Substitutions in an antibody Fv modelled against a Salinicoccus thioesterase

Target sequence: METIKTENGVVIEYPAGCGNAPRKFFLVEAVAAVLEKDGPFLEGAVTEEAQLPEIPGDIEKITMNSIITHGKDAAMECTLHFQSRASLEAGIFVTFKSAGKNVIRRVNIFRKAAE

Starting Fv sequence: VH: QVQLVQSGAEVKKPGSSVKVSCKASGGDFSKFSIGWVRQAPGQGLEWVGSVRVRYNMANYARKFQGRVTITADKSSNIAYMELTSLRFEDTAVYYCARVLYRRDRDDDSSESLYIDVWGQGTTVTVSS VL: QSALTQPPSASGSPGQSVTISCTGTYNDPEDFDAVSWYQQHAGKVPKLMIFEDSKRPSGVPDRFSGSKSGNTASLTVSGLQAEDEADYYCSSPADLGYTMVFGGGTKLTVL

Predicted structure:
Amino acid sequence: METIKTENGVVIEYPAGCGNAPRKFFLVEAVAAVLEKDGPFLEGAVTEEAQLPEIPGDIEKITMNSIITHGKDAAMECTLHFQSRASLEAGIFVTFKSAGKNVIRRVNIFRKAAE
Amino acid sequence: QVQLVQSGAEVKKPGSSVKVSCKASGGDFSKFSIGWVRQAPGQGLEWVGSVRVRYNMANYARKFQGRVTITADKSSNIAYMELTSLRFEDTAVYYCARVLYRRDRDDDSSESLYIDVWGQGTTVTVSS
Amino acid sequence: QSALTQPPSASGSPGQSVTISCTGTYNDPEDFDAVSWYQQHAGKVPKLMIFEDSKRPSGVPDRFSGSKSGNTASLTVSGLQAEDEADYYCSSPADLGYTMVFGGGTKLTVL
Repeated sequence: METIKTENGVVIEYPAGCGNAPRKFFLVEAVAAVLEKDGPFLEGAVTEEAQLPEIPGDIEKITMNSIITHGKDAAMECTLHFQSRASLEAGIFVTFKSAGKNVIRRVNIFRKAAE
Repeated sequence: QVQLVQSGAEVKKPGSSVKVSCKASGGDFSKFSIGWVRQAPGQGLEWVGSVRVRYNMANYARKFQGRVTITADKSSNIAYMELTSLRFEDTAVYYCARVLYRRDRDDDSSESLYIDVWGQGTTVTVSS
Repeated sequence: QSALTQPPSASGSPGQSVTISCTGTYNDPEDFDAVSWYQQHAGKVPKLMIFEDSKRPSGVPDRFSGSKSGNTASLTVSGLQAEDEADYYCSSPADLGYTMVFGGGTKLTVL
């Protein structure tokens, strides 16, 4: 696992070797941009039709357990860690506008309900 | 006015390592992408890799995978490129550069990536 | 991954126009993203002359112009002057915008 930290203090853990896979590298940057609300990055990287998820304000770390990419499609298995409550497991599915460009057209999040 | 100033020339033996520094002034370094380009004597320009300074996230050209590490230190405004297991063919001038990227999300044919500011270059000579 | 091909040399007399080509090998010309051009005098650092196919940065004379059509980008130098004698490199993005690919360079000689 490699790590980065957003400017607002959230830690992102992600699989080693993403620097060798441009699509996976982009997805790590996109997660960071969503957490930081990096408008300039997101304006160029997400279509107007895409609906980005609201990220809870009490998140302290995201573990990207796996990143899978194929053509226009990607999926990420993530664990969201919160300061004062139980972690949440989520599957994040991303559809790109094309296989050749890093522009997100759609995001779907499926999460395990807290018990 | 963004300026990039690099460390001085290096003479190294084969099998050793070199670490070149690149100090930025002007602008907001945390928002920069710093690329590294080398030029062997009498040869053309060759991309080595880059770092997104904000997150210290680097991407490397396939040729250099496993031998190069590119990093950034936001507190000092310095980016670094370290190349290990040096060979005679690594003799080159190594440039750092500010790399700009643009994309129009509605126009698939308009992605651009270019260098607007170059460092002065650092000559690395690998000699026995 | 695609290479960018430039002629190794080009020449012209003062006052003439010279065009330097930069050809990609893309199956779909839309994958040939925006081209930038760099001038390098002997022993000097490169300088950005053209970006986004045809735009000039401030301080670059308007006798330098760029265009792109299909798999070929072109740099045209009109009103050729002795100081234009230099190496010229084209570049375009690769690897989803994380890598710059450079052409092999063209040595422009002013006769």

The site combines a helical surface (Pro22, Phe25, Phe26, Glu29), the neighbouring acidic Glu36 and Asp38, and a loop spanning Lys97 to Val103. CDR-H2 and CDR-L3 face the helical surface, and CDR-H3 and both contacting light-chain loops meet the target's loop. All structures and binding effects here are computed, not measured.

H: and L: mark the binder's heavy and light chains; unprefixed residues are the target's. Numbering is sequential along each chain. The reference is the best design so far, initially the starting Fv.

1. With lysine in place of H:Asn59, glutamate in place of H:Asp107 and threonine in place of L:Asp95, predicted binding is far inferior to the reference. H:Asn59 hydrogen-bonds to the Gly19 backbone and rests against Phe25, while both aspartates are peripheral. The variant cannot be placed reliably, leaving the cause unresolved.

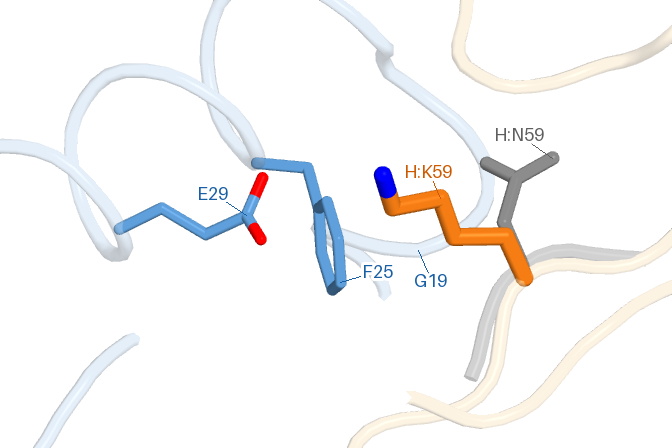
Lysine in place of H:Asn59 near Gly19 and Phe25, with the old side chain gray, the new one orange and target residues blue. Dashes in these pictures mark polar contacts in a single prediction; a bond that most other predictions lack is treated as absent in the text.

2. With arginine in place of H:Tyr55, leucine in place of H:Ala58 and lysine in place of H:Arg105, predicted binding is reduced. H:Arg55 forms salt bridges with Glu36 and Asp38 but gives up tyrosine's contact with Ile4. H:Lys105 touches only Glu43, losing arginine's backbone hydrogen bonds and Glu48 salt bridge, and position 58 stays marginal. The new charge pairs apparently fail to compensate.

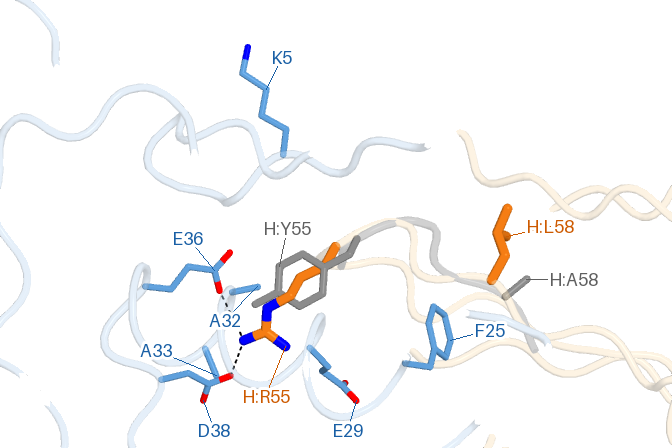
Arginine in place of H:Tyr55 and leucine in place of H:Ala58, with Phe25, Glu36 and Asp38.

3. With tyrosine in place of H:Asn59 and methionine in place of H:Arg105, the binder is expected to grip far worse. Methionine cannot reproduce arginine's hydrogen bonds to the Glu43 and Val46 backbone, but no dependable complex emerges to show whether that matters.

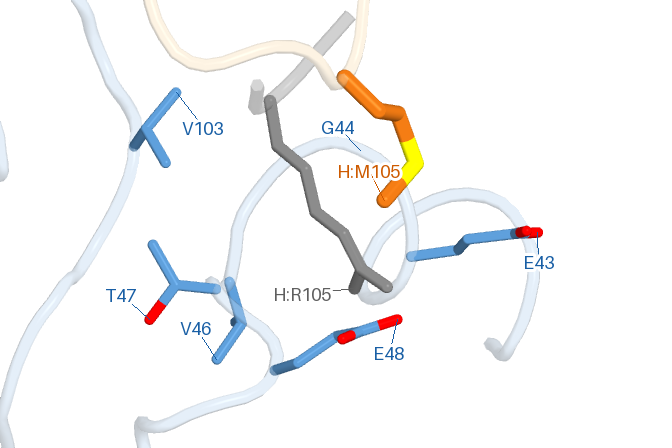
Methionine in place of H:Arg105 near Glu43 and Val46, with the variant superimposed on the earlier pose.

4. Phenylalanine in place of H:Tyr55, with proline in place of H:Ala58, is predicted to be highly detrimental. Lacking a hydroxyl, H:Phe55 loses the Glu36 hydrogen bond and settles among Tyr14, Phe25 and Val28, while H:Arg54 loses its salt bridges to Glu7 and Asp38. Proline scarcely reaches the target but may distort CDR-H2.

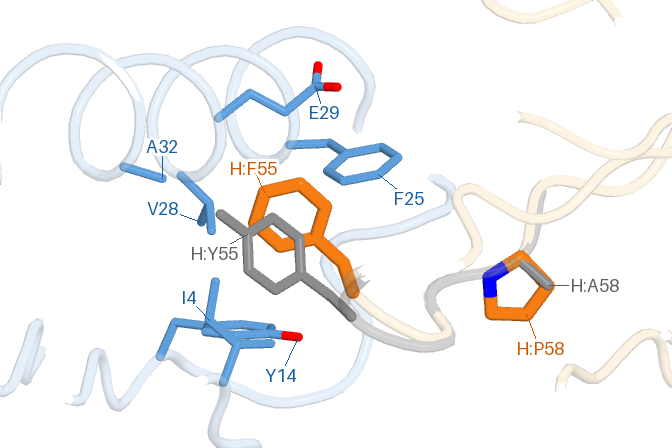
Phenylalanine in place of H:Tyr55 and proline in place of H:Ala58 near Tyr14 and Phe25, with the old binder superimposed on the new pose.

5. Aspartate in place of H:Ser30, with isoleucine in place of L:Leu96, is predicted to reduce affinity sharply. H:Ser30 only grazes Glu7, whereas L:Leu96 lies against Pro22, Arg23 and Gly100 to Asn102. Charge repulsion or isoleucine's branching could be responsible, but the variant's placement is too uncertain to tell.

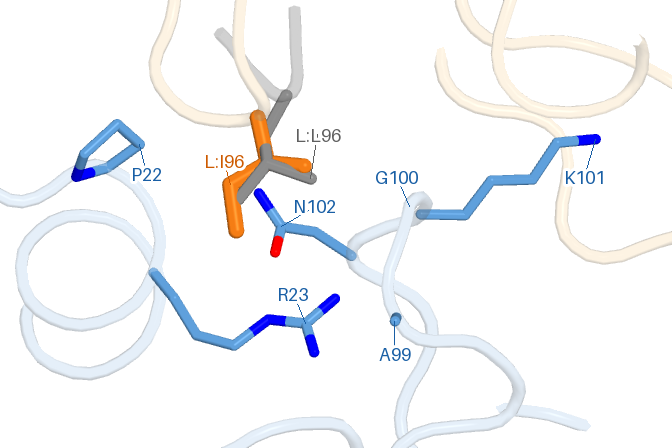
Isoleucine in place of L:Leu96, with Pro22, Arg23 and Lys101.

6. The binder carrying glutamine in place of H:Arg105 and serine in place of L:Leu96 shows a large loss of predicted affinity. No credible pose is obtained. Serine is probably too small to span Pro22 and the Lys101 loop, although glutamine also removes the charge that pairs with Glu48.

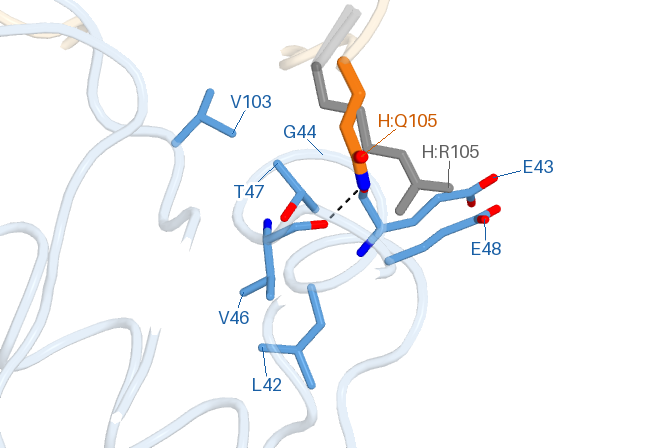
Glutamine in place of H:Arg105, with Glu43, Val46 and Glu48.

7. With arginine in place of H:Tyr55, aspartate in place of H:Asn59 and threonine in place of L:Tyr98, modelled binding is far inferior. The new contacts cannot be assigned. Two aromatic rings disappear together, including that of L:Tyr98, which covers Pro22, Phe25 and Phe26 while its hydroxyl is available to bond with Glu29.

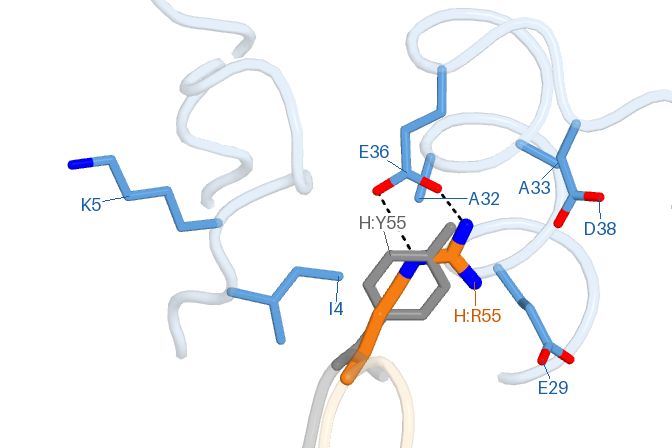
Arginine in place of H:Tyr55, with Ile4, Glu36 and Asp38.

8. With leucine in place of H:Met57 and leucine in place of H:Asp108, predicted binding is about maintained. H:Leu57 keeps Ile4, Phe25 and Glu29 but misses Val28. H:Leu108 trades a backbone hydrogen bond with Lys101 for added packing on Lys97 and Val103. These shifts may cancel, and the reference stays.

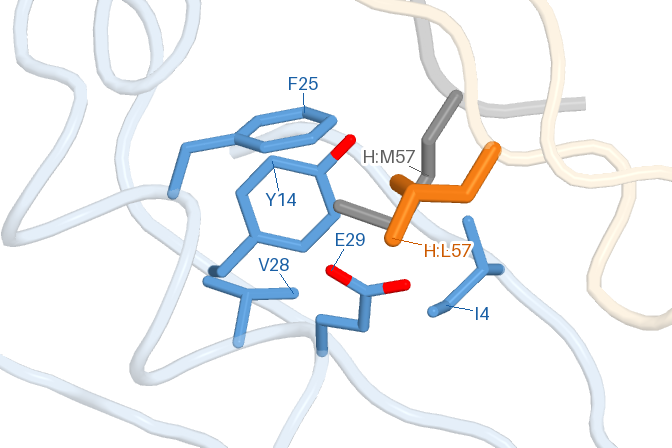
Leucine in place of H:Met57, with Ile4, Phe25 and Val28.

9. With aspartate in place of H:Ser109 and tyrosine in place of L:Leu96, the binder is expected to grip better. Serine has no stable contact, whereas H:Asp109 forms a salt bridge with Lys97, a backbone hydrogen bond with Lys101 and a contact with Val103. L:Tyr96 retains leucine's packing and hydrogen-bonds to the Ala99 backbone instead of Asn102. Both plausibly secure the lysine-bearing loop, and this design becomes the reference.

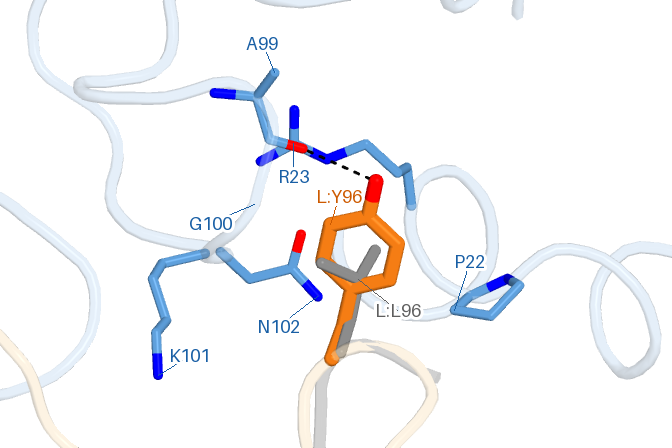
Tyrosine in place of L:Leu96, with Pro22, Ala99 and Lys101.

10. Applied to this new reference, tyrosine in place of H:Asn59 and methionine in place of H:Arg105 are predicted to be beneficial. H:Tyr59 exchanges a hydrogen bond for packing across Gly19, Asn20, Pro22 and Phe25. H:Met105 lies against Gly44, Thr47 and Val103. The same pair fares badly in design 3; here arginine has already lost its Glu48 salt bridge, and the added hold on the loop may make it dispensable. Both substitutions are carried forward.

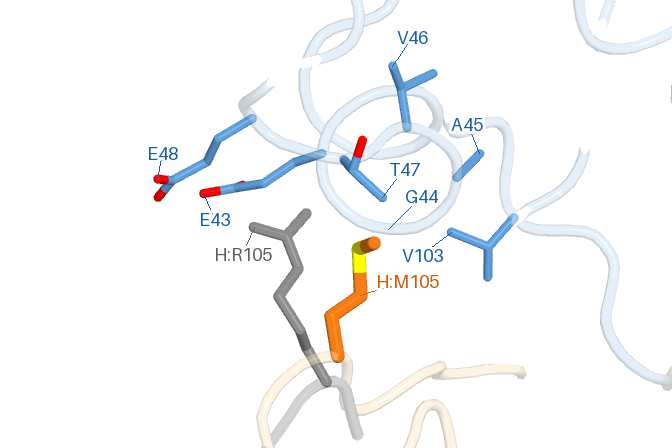
Methionine in place of H:Arg105, with Gly44, Thr47 and Val103.

11. Asparagine in place of H:Met57, with valine in place of L:Tyr98, is predicted to reduce affinity. H:Asn57 retains only Phe25, and L:Val98 only Pro22, losing the Glu29 hydrogen bond as well. The shorter side chains probably leave the helical surface poorly covered.

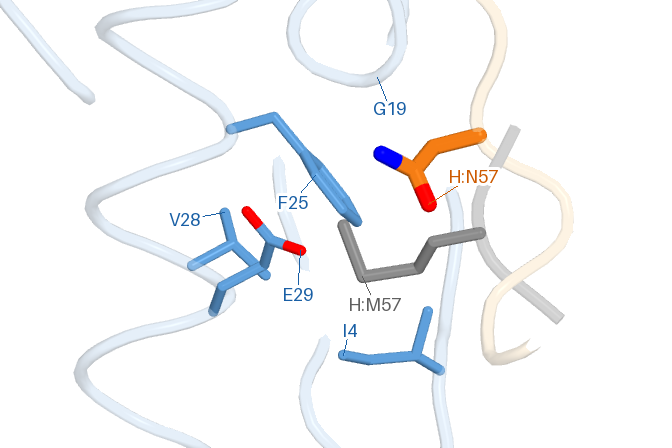
Asparagine in place of H:Met57, with Ile4, Phe25 and Val28.

12. The binder carrying methionine in place of H:Ala58 and phenylalanine in place of H:Tyr59 shows a large loss of predicted affinity. H:Phe59 keeps Phe25 but leaves Gly19, Asn20 and Pro22, and H:Met58 only brushes Phe25. Bulk at position 58 may displace its neighbour, although the two effects cannot be separated.

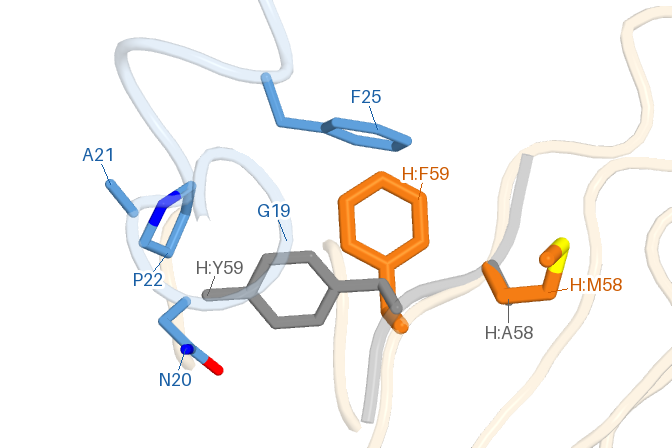
Methionine in place of H:Ala58 and phenylalanine in place of H:Tyr59, with Gly19, Pro22 and Phe25.

13. With threonine in place of H:Arg52 and arginine in place of H:Glu111, modelled binding is far inferior. H:Thr52 hydrogen-bonds to Glu29 but forfeits salt bridges to Glu29 and Asp38 and packing on Phe41. H:Arg111 puts a positive charge against Lys101, formerly a salt-bridge partner. Charge matching appears to suffer at both positions.

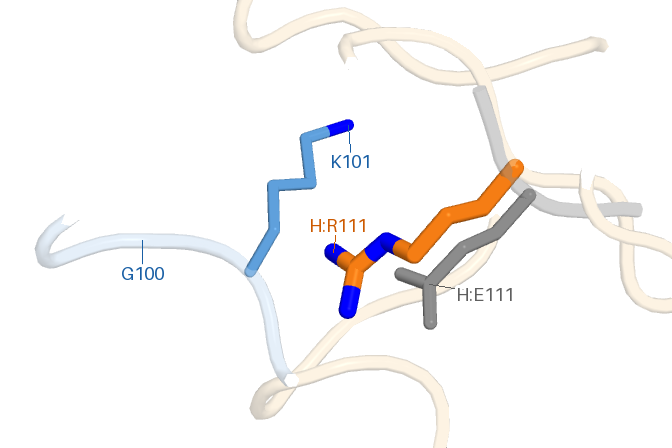
Arginine in place of H:Glu111, with Gly100 and Lys101.

14. With isoleucine in place of H:Tyr59 and serine in place of L:Asp95, predicted binding is about maintained. H:Ile59 still covers Gly19, Pro22 and Phe25, while L:Ser95 withdraws slightly from Pro22. Position 59 thus seems to need neither a ring nor a hydroxyl. The reference is unchanged.

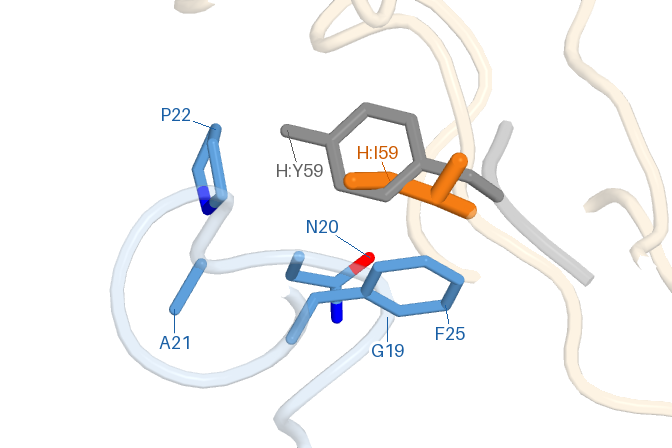
Isoleucine in place of H:Tyr59, with Gly19, Pro22 and Phe25.

15. With valine in place of H:Met57 and glutamine in place of H:Ser110, the binder is expected to grip worse. H:Val57 keeps Ile4 and Phe25 but falls short of Val28 and Glu29. Position 110 remains marginal, though nearby H:Glu111 loses its Lys101 salt bridge. Either loss could contribute.

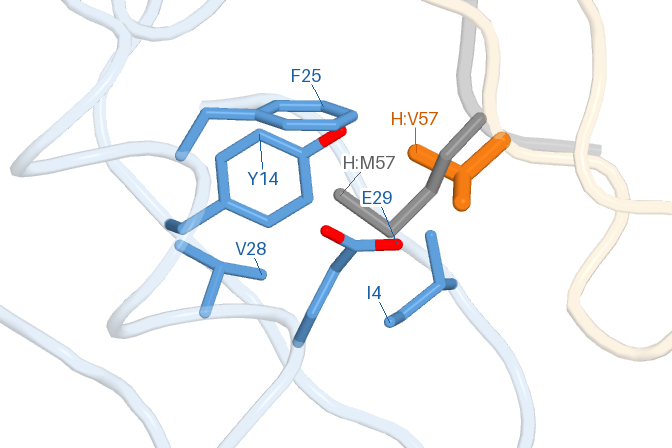
Valine in place of H:Met57, with Ile4, Phe25, Val28 and Glu29.

16. Tryptophan in place of H:Tyr59, valine in place of L:Pro29 and glutamate in place of L:Asp95 are together predicted to be beneficial. H:Trp59 keeps tyrosine's contacts and adds Ala21, while L:Val29 and L:Glu95 merely skim Gly100 and Pro22, respectively. The broad indole is the likeliest contributor, though it is not tested alone. All three are retained.

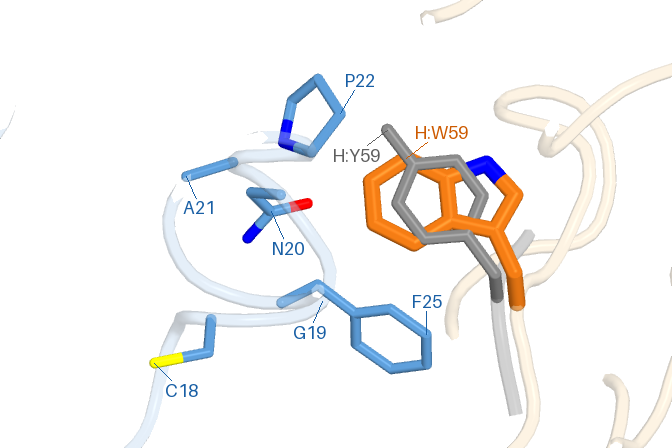
Tryptophan in place of H:Tyr59, with Gly19 to Pro22 and Phe25.

Design 16 is the overall best, with a confidently modelled interface and far better predicted binding than the start. It carries H:Trp59, H:Met105, H:Asp109, L:Val29, L:Glu95 and L:Tyr96.

Final Fv sequence: VH: QVQLVQSGAEVKKPGSSVKVSCKASGGDFSKFSIGWVRQAPGQGLEWVGSVRVRYNMAWYARKFQGRVTITADKSSNIAYMELTSLRFEDTAVYYCARVLYRRDMDDDDSESLYIDVWGQGTTVTVSS VL: QSALTQPPSASGSPGQSVTISCTGTYNDVEDFDAVSWYQQHAGKVPKLMIFEDSKRPSGVPDRFSGSKSGNTASLTVSGLQAEDEADYYCSSPAEYGYTMVFGGGTKLTVL

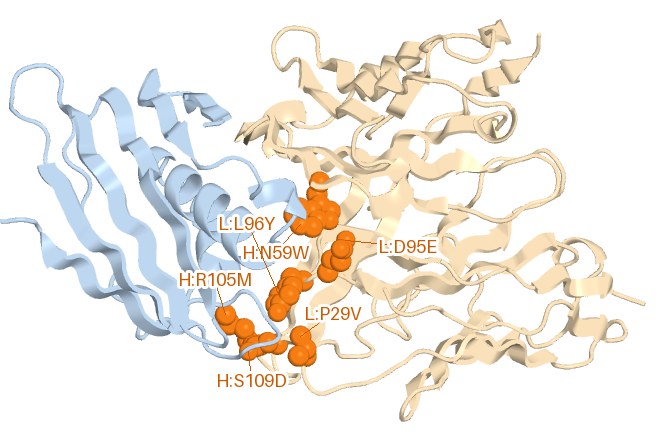
The final complex, with the target pale blue, the binder pale orange and side chains differing from the start as orange spheres.

The predictions favor generous packing on the helical surface: a large hydrophobic residue such as H:Trp59 over Gly19 to Phe25, a long nonpolar one such as H:Met57 between Ile4 and Phe25, and L:Tyr98 over Pro22 and Phe26. They also favor matched charges. H:Arg52 and H:Arg54 meet Glu29, Glu36 and Asp38, with H:Tyr55 supplying a hydrogen bond, while H:Asp109, H:Glu111, L:Asp31 and L:Asp33 surround Lys97 and Lys101. L:Tyr96 links the helical surface to that loop.

Designs that shorten H:Met57 or L:Tyr98, replace H:Ala58 or H:Tyr55, or remove H:Arg52 while placing a positive charge beside Lys101 are disfavored. Because substitutions arrive in groups, these individual preferences remain inferences, and a combination disfavored in one background can be favored in another.